User: An arginine juts from a target helix, its positive charge set beside a patch of leucines and isoleucine. That site belongs to ClpC1, the ATP-binding subunit of the ATP-dependent Clp protease from Posidoniimonas polymericola, and the sequence may cover just one domain.

Target: MVKPEKMTDRSRRVLAMAGEEANARGADAVEPQHLLLGLLRDQGLAQCALGNAAGLDYEKYSATLPHPNDQGGPQRELPFSEQSQSALDAAIEELSPLGHNYVGTEHLLLGLARESGGAESLDLASLGTSFSEIRAEVYGILGHDVPQ

Starting minibinder, 94 residues: MKKLEAWIEYEIKNVPEVSEGKFEGLKIYKEDGKIYVRIRVSPSLDIPKIINKIFRYFGKQYLSSEQVHQLEELLDKVQEVKKKLKELEEELEK

How should I read changes to this binder?

Advisor: Every structure and binding effect here is computed, not measured. Substitutions are always in the binder, and the residues they touch are the target's. Each variant is built on and compared with the working design, the best so far, which at first is the starting sequence.

User: In the binder's second interface helix, E72 rests against that arginine, target R10, and sits near the like-charged E106. What does E72->W do?

Advisor: It comes out behind in the prediction, with no reliable placement on the target. Tryptophan removes the possible repulsion, but it may be too bulky, and it gives up a charge that complements R10.

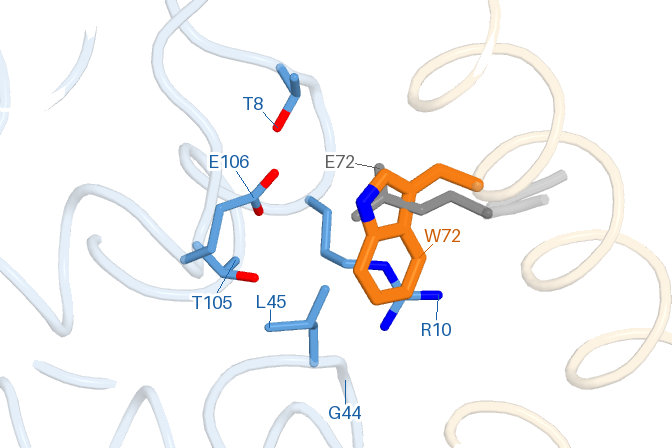
E72->W near target R10, L45 and E106, with the old side chain gray, the new one orange and target residues blue. Each close-up shows one of several predicted models, with close polar atoms joined by dashes; the description keeps to bonds found in a majority of the models.

User: Binder R56 forms a salt bridge with target E137 and leans on I141, D76 pairs with R10 and R13, and Q79 hydrogen-bonds to R10 and the Q43 backbone. What about R56->E + D76->Q + Q79->A?

Advisor: This is a poorer predicted binder, and its position is uncertain. Reversing one charge, neutralizing another and removing an amide could each hurt, but their effects can't be separated.

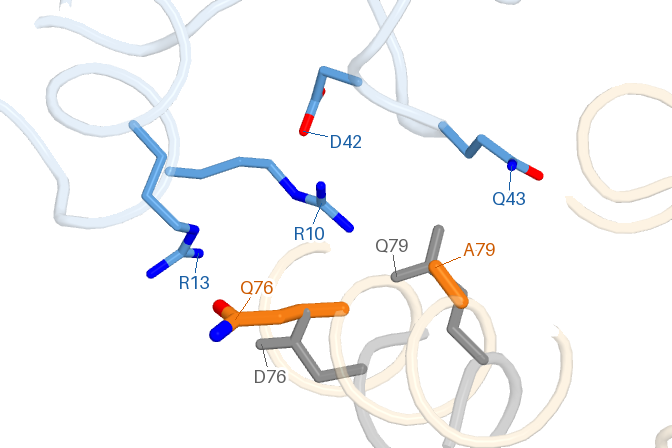
D76->Q and Q79->A beside target R10, R13 and Q43.

User: Next is F55->L + R56->H + L63->F. F55, in the first interface helix, lies on target L45 and I141, R56 pairs with E137, and the loop residue L63 meets L142 through packing and a backbone hydrogen bond.

Advisor: The set is predicted to diminish binding, and no clear complex emerges. Resizing both hydrophobic side chains may spoil their fit, while the mostly neutral histidine is a weak partner for E137.

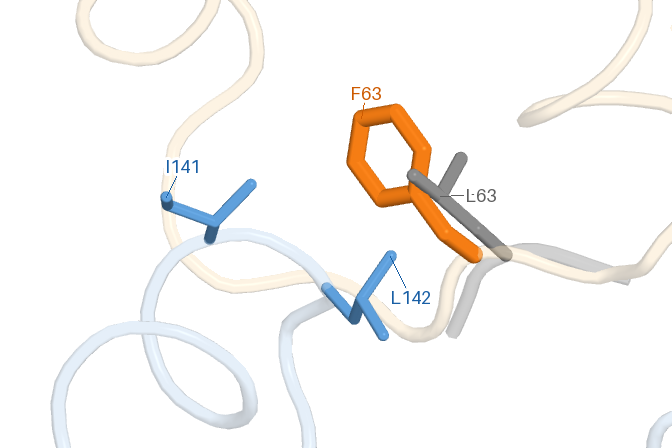
L63->F next to target I141 and L142.

User: Binder L75 only grazes target R10. How does L75->D fare?

Advisor: It falls behind in the prediction and lacks a dependable binding position. An acid near arginine sounds attractive, but it would crowd the binder's acidic E72 and D76, and aspartate is a poor helix former. The contacts don't settle the cause.

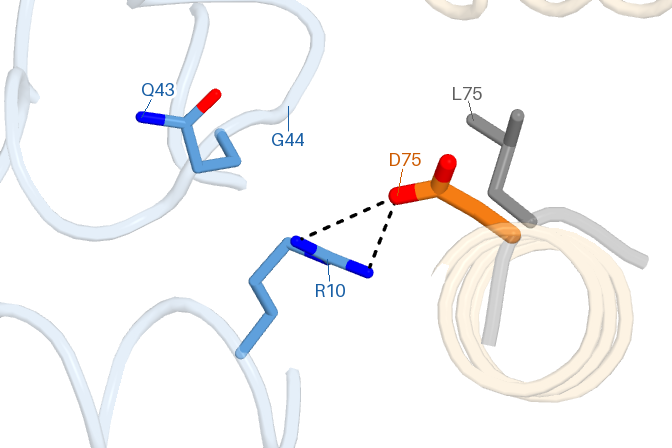
L75->D near target R10, Q43 and G44.

User: Consider R56->W + G59->L + L63->M. R56 bridges to target E137, G59 in the loop skims L142 and G143, and L63 sits on L142.

Advisor: Predicted binding drops, leaving the arrangement unresolved. Tryptophan cannot keep the salt bridge, and leucine may be too large for a loop position that held glycine.

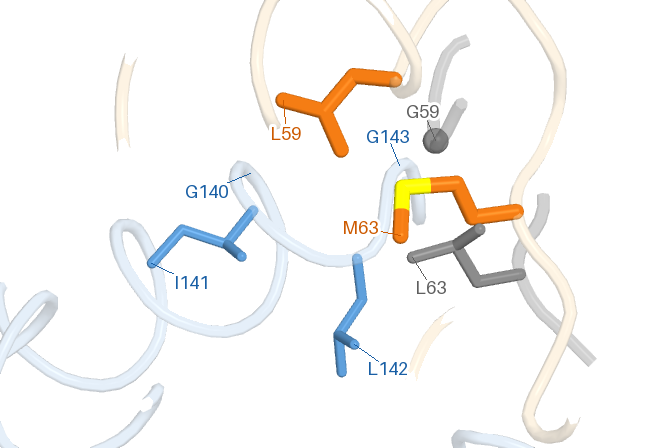
G59->L and L63->M along target I141, L142 and G143.

User: Binder I51 covers target G44 and C48, Y62 lies against H144, and E72 against R10. What happens with I51->D + Y62->Q + E72->Q?

Advisor: The variant is a poorer predicted binder, without a trustworthy fit. A short acid may sit badly over G44 and C48, or R10 may miss its negative neighbor.

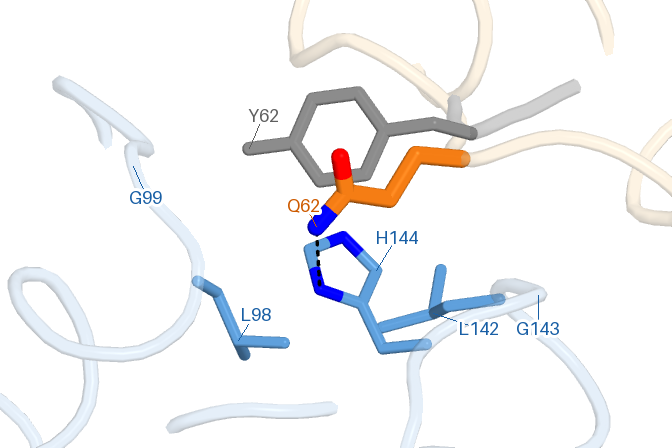
Y62->Q near target L142, G143 and H144.

User: And S65->T + D76->N + Q79->M? S65 hydrogen-bonds to target N101 and touches Y102, D76 pairs with R10 and R13, and Q79 bonds to R10 and Q43.

Advisor: That combination comes out behind, and the prediction can't place it firmly. Asparagine keeps aspartate's shape without its charge, and methionine lacks glutamine's amide, so weaker polar pairing around R10 is a plausible cause.

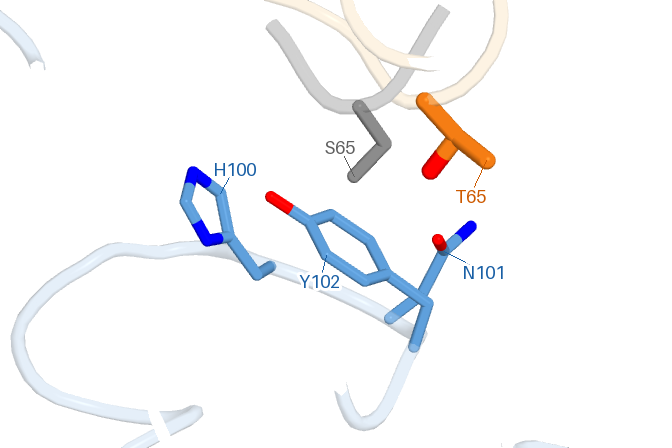
S65->T, laid onto the earlier design's pose, by target H100, N101 and Y102.

User: Binder G59 and L75 make only glancing contacts, and V68 rests on target Y102. What comes of G59->Y + V68->I + L75->M?

Advisor: Together they are predicted to diminish binding, with no convincing docked structure. Tyrosine in place of a loop glycine is the most drastic change, though that makes it only a suspect.

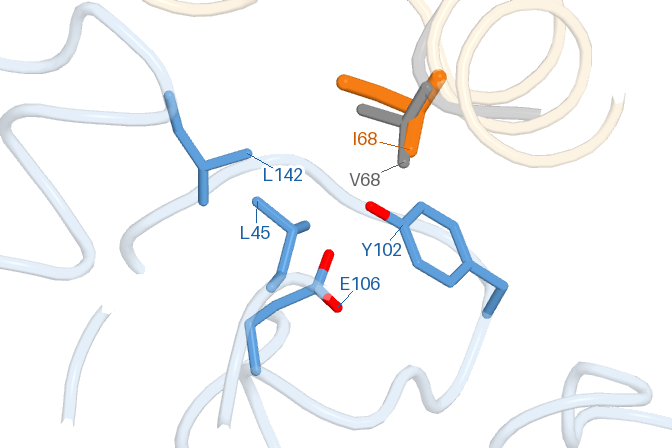
V68->I, laid onto the earlier design's pose, among target L45, Y102 and L142.

User: What about V68->F alone, at that same contact with target Y102?

Advisor: It trails the working design in the prediction, and where it sits is unclear. The ring may need more room than this spot offers.

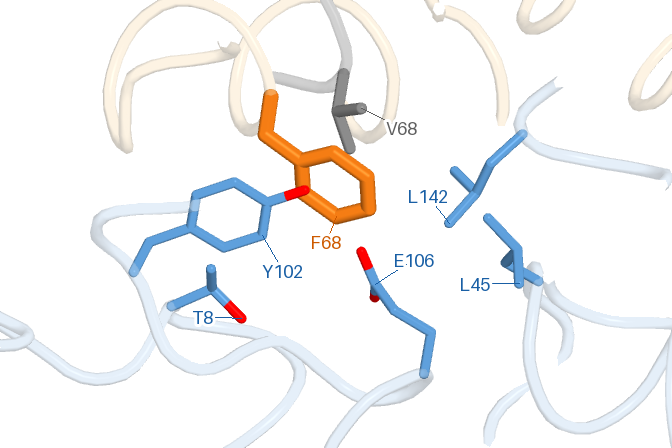
V68->F among target L45, Y102, E106 and L142.

User: Take R56->K + S65->H + D76->V. The old residues engage target E137, N101 and the R10 and R13 pair, respectively.

Advisor: This one is a poorer predicted binder, with no settled orientation. Lysine preserves the positive charge, whereas valine offers the target's arginines nothing to pair with and is a weaker helix former. That could explain it, but no substitution is isolated.

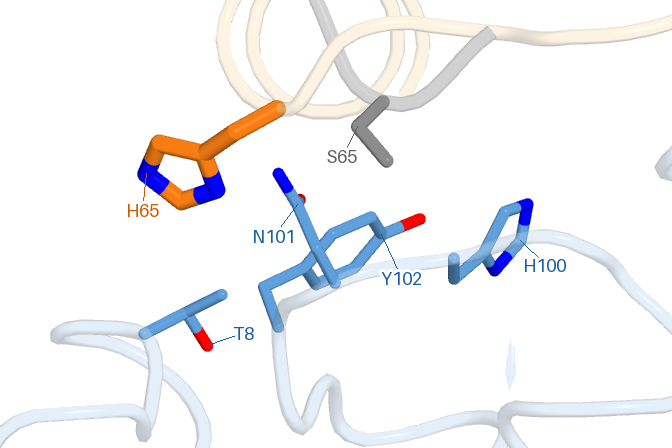
S65->H near target T8, N101 and Y102.

User: I51->V + R56->L + D76->W alters the packing on target G44 and C48 and the residues bridging to E137, R10 and R13. What is the result?

Advisor: It comes out behind in the prediction and finds no secure placement. Hydrophobic side chains probably cannot stand in for the charge pairs at either side of the site.

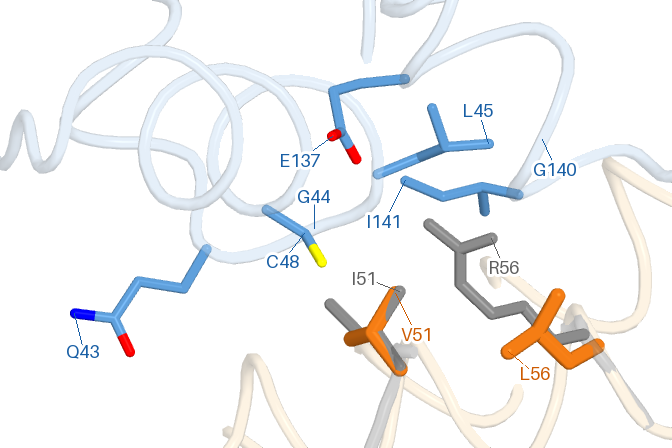
I51->V and R56->L facing target G44, C48, E137 and I141.

User: Binder P48 brushes target Q47 and C48, Y62 lies on H144, and L75 grazes R10. How about P48->L + Y62->Q + L75->V?

Advisor: This comes out ahead in the prediction and becomes the working design. L48 now packs against target Q47 and C48, Q62 keeps the H144 contact, and V75 just reaches Q43. Elsewhere, binder S65 loses a hydrogen bond to N101, and both it and V68 slip off Y102. Leucine may help by adding hydrophobic surface and suiting a helix better than proline, but the gain belongs to the set.

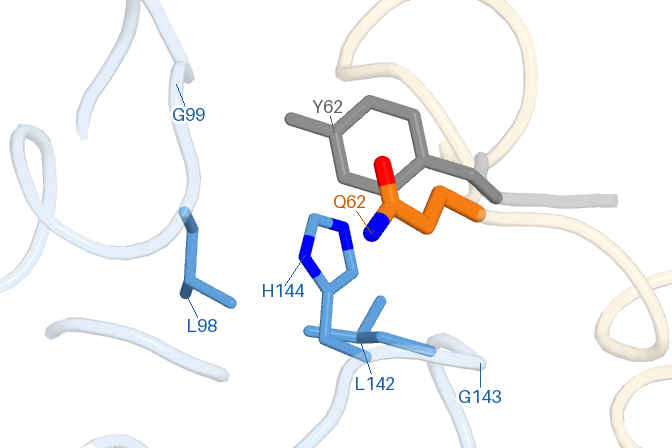
Y62->Q beside target L142, G143 and H144.

User: On that background, binder I51 covers target G44 and C48, S65 lightly touches H100 to Y102, and V68 skims E106 and L142. What does I51->K + S65->H + V68->I do?

Advisor: It is a far better predicted binder, and all three substitutions carry forward. K51 hydrogen-bonds to target Q47 and the Q43 backbone while still lying on C48. H65 settles against T8 and Y102, and I68 against L45 and L142. Binder L48 shifts from Q47 to target G51, and F55 gains G44 and C48, while binder N52 leaves C48 and L63 loses a backbone bond to H100.

Lysine seems apt because its carbon chain can pack while its tip reaches polar partners. H65 and I68 each appeared in an earlier losing set, so their value may depend on the substitutions around them.

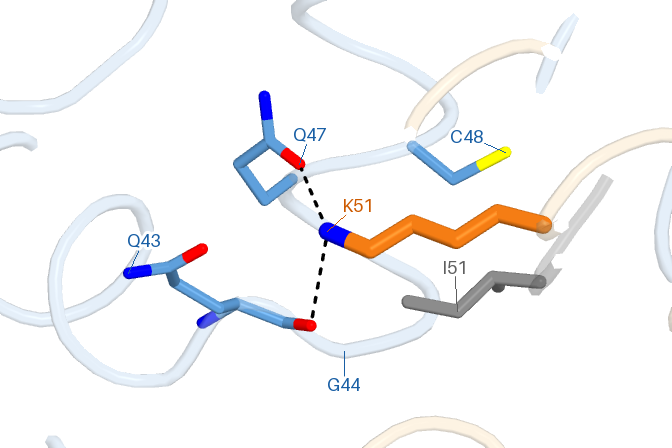
I51->K with target Q43, G44, Q47 and C48.

User: Binder N52 hydrogen-bonds to the target's own N52, R56 pairs with E137, and Q79 rests on Q43 and bonds to its backbone. What about N52->V + R56->N + Q79->Y?

Advisor: The prediction puts it far behind, with no credible complex. Valine's side chain cannot hydrogen-bond, asparagine has no charge for E137, and tyrosine may not fit against Q43, so several polar anchors are probably lost together.

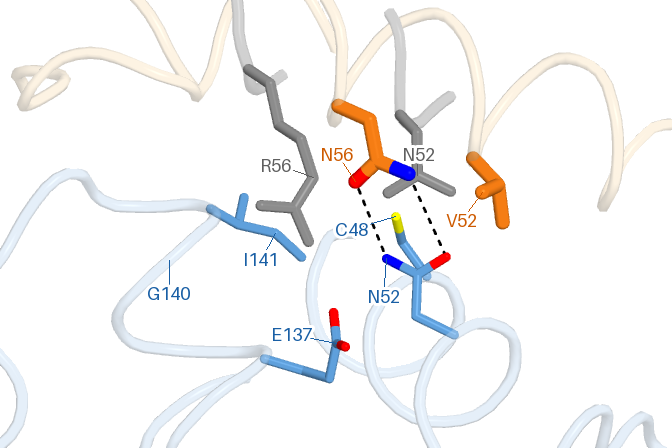
N52->V and R56->N opposite target C48, N52 and E137.

User: Next, K51->R + F55->G + E72->F. K51 bonds to target Q43 and Q47, and F55 covers G44, L45, C48 and I141. E72 now has a salt bridge with R10 and a hydrogen bond to the L45 backbone, though it lies near the acidic D42.

Advisor: These are predicted to diminish binding sharply, and the binder's position becomes uncertain. Glycine likely leaves a hole in the hydrophobic center, and phenylalanine can make neither polar interaction of E72.

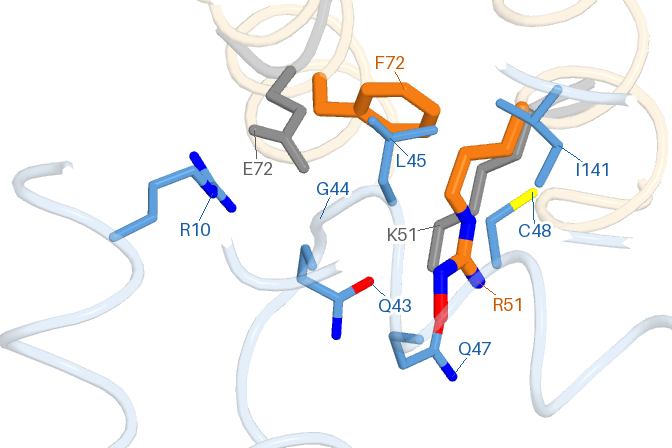
K51->R and E72->F near target R10, Q43, L45 and Q47.

User: Binder Q62 lies against target H144. What does Q62->P change?

Advisor: It comes out about level in the prediction, so the working design keeps Q62. Proline touches G143 as well as H144, while binder F55 and E72 lose their packing on G44, and I68 on L45. These shifts may offset each other, and the loop position appears tolerant.

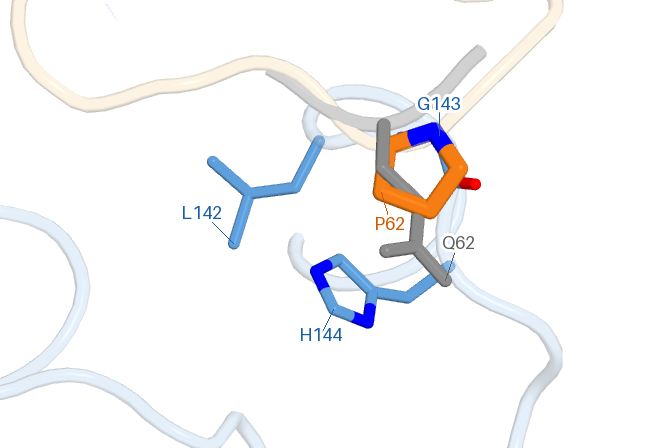
Q62->P by target L142, G143 and H144.

User: And K51->R + Q62->P + H65->S? K51 bonds to target Q43 and Q47, Q62 touches H144, and H65 rests on T8 and Y102.

Advisor: That is a much poorer predicted binder, with no well-defined placement. Since proline alone makes little difference, suspicion falls on the other two. Arginine's broad tip may not fit where lysine's does, or serine may be too small to span T8 and Y102.

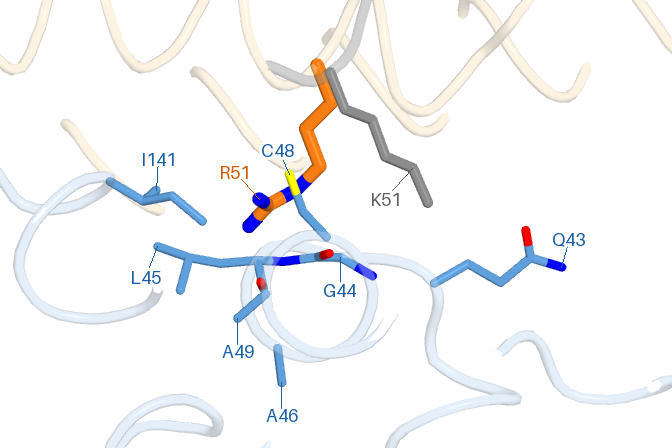
K51->R, laid onto the earlier design's pose, near target Q43, G44 and C48.

User: Binder G59 only skims target I141, L142 and G143. How does G59->S fare?

Advisor: It is predicted to boost binding and joins the working design. S59 makes a hydrogen bond to the backbone of target I141, where a helix ends. A small hydroxyl probably fits where the leucine and tyrosine of earlier sets may have been too bulky.

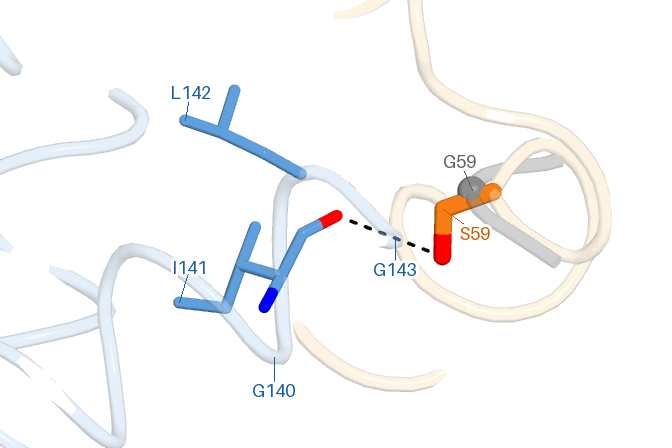
G59->S alongside target G140, I141, L142 and G143.

User: Which design is best overall, and what does this target want?

Advisor: The best carries P48->L + I51->K + G59->S + Y62->Q + S65->H + V68->I + L75->V. It is a far better predicted binder than the start, with a confidently modelled interface.

Final sequence: MKKLEAWIEYEIKNVPEVSEGKFEGLKIYKEDGKIYVRIRVSPSLDILKIKNKIFRYFSKQQLSHEQIHQLEELVDKVQEVKKKLKELEEELEK

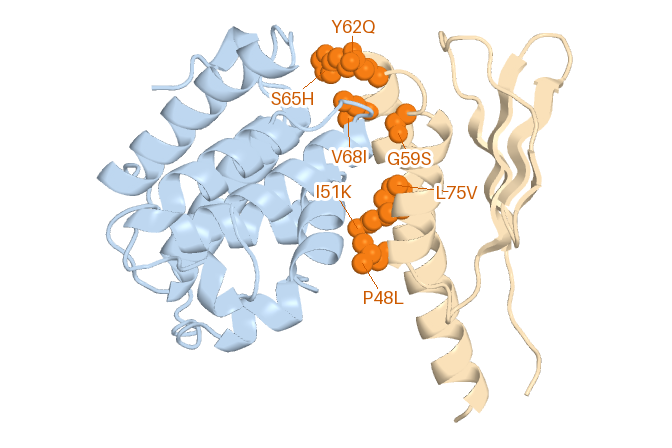
The final complex, with the target pale blue, the binder pale orange and side chains that differ from the start as orange spheres.

The predictions favor a snug hydrophobic center, with binder F55, L63 and I68 over target L45, I141 and L142, and L48 on target C48 and G51. Around it they favor matched charges: acids at binder 72 and 76 for R10, and arginine at 56 for E137.

At the rim they favor lysine at binder 51 for Q43 and Q47, serine at 59 for the I141 backbone, histidine at 65 against T8 and Y102, and amides at 52 and 79 for target N52 and Q43. Position 62 accepts glutamine or proline.

Single substitutions argue against tryptophan at 72, phenylalanine at 68 and aspartate at 75. Less certainly, since the evidence comes from combined changes, the predictions also discourage bulk at 59, arginine or aspartate at 51, shrinking F55, and stripping the charges that face R10 and E137.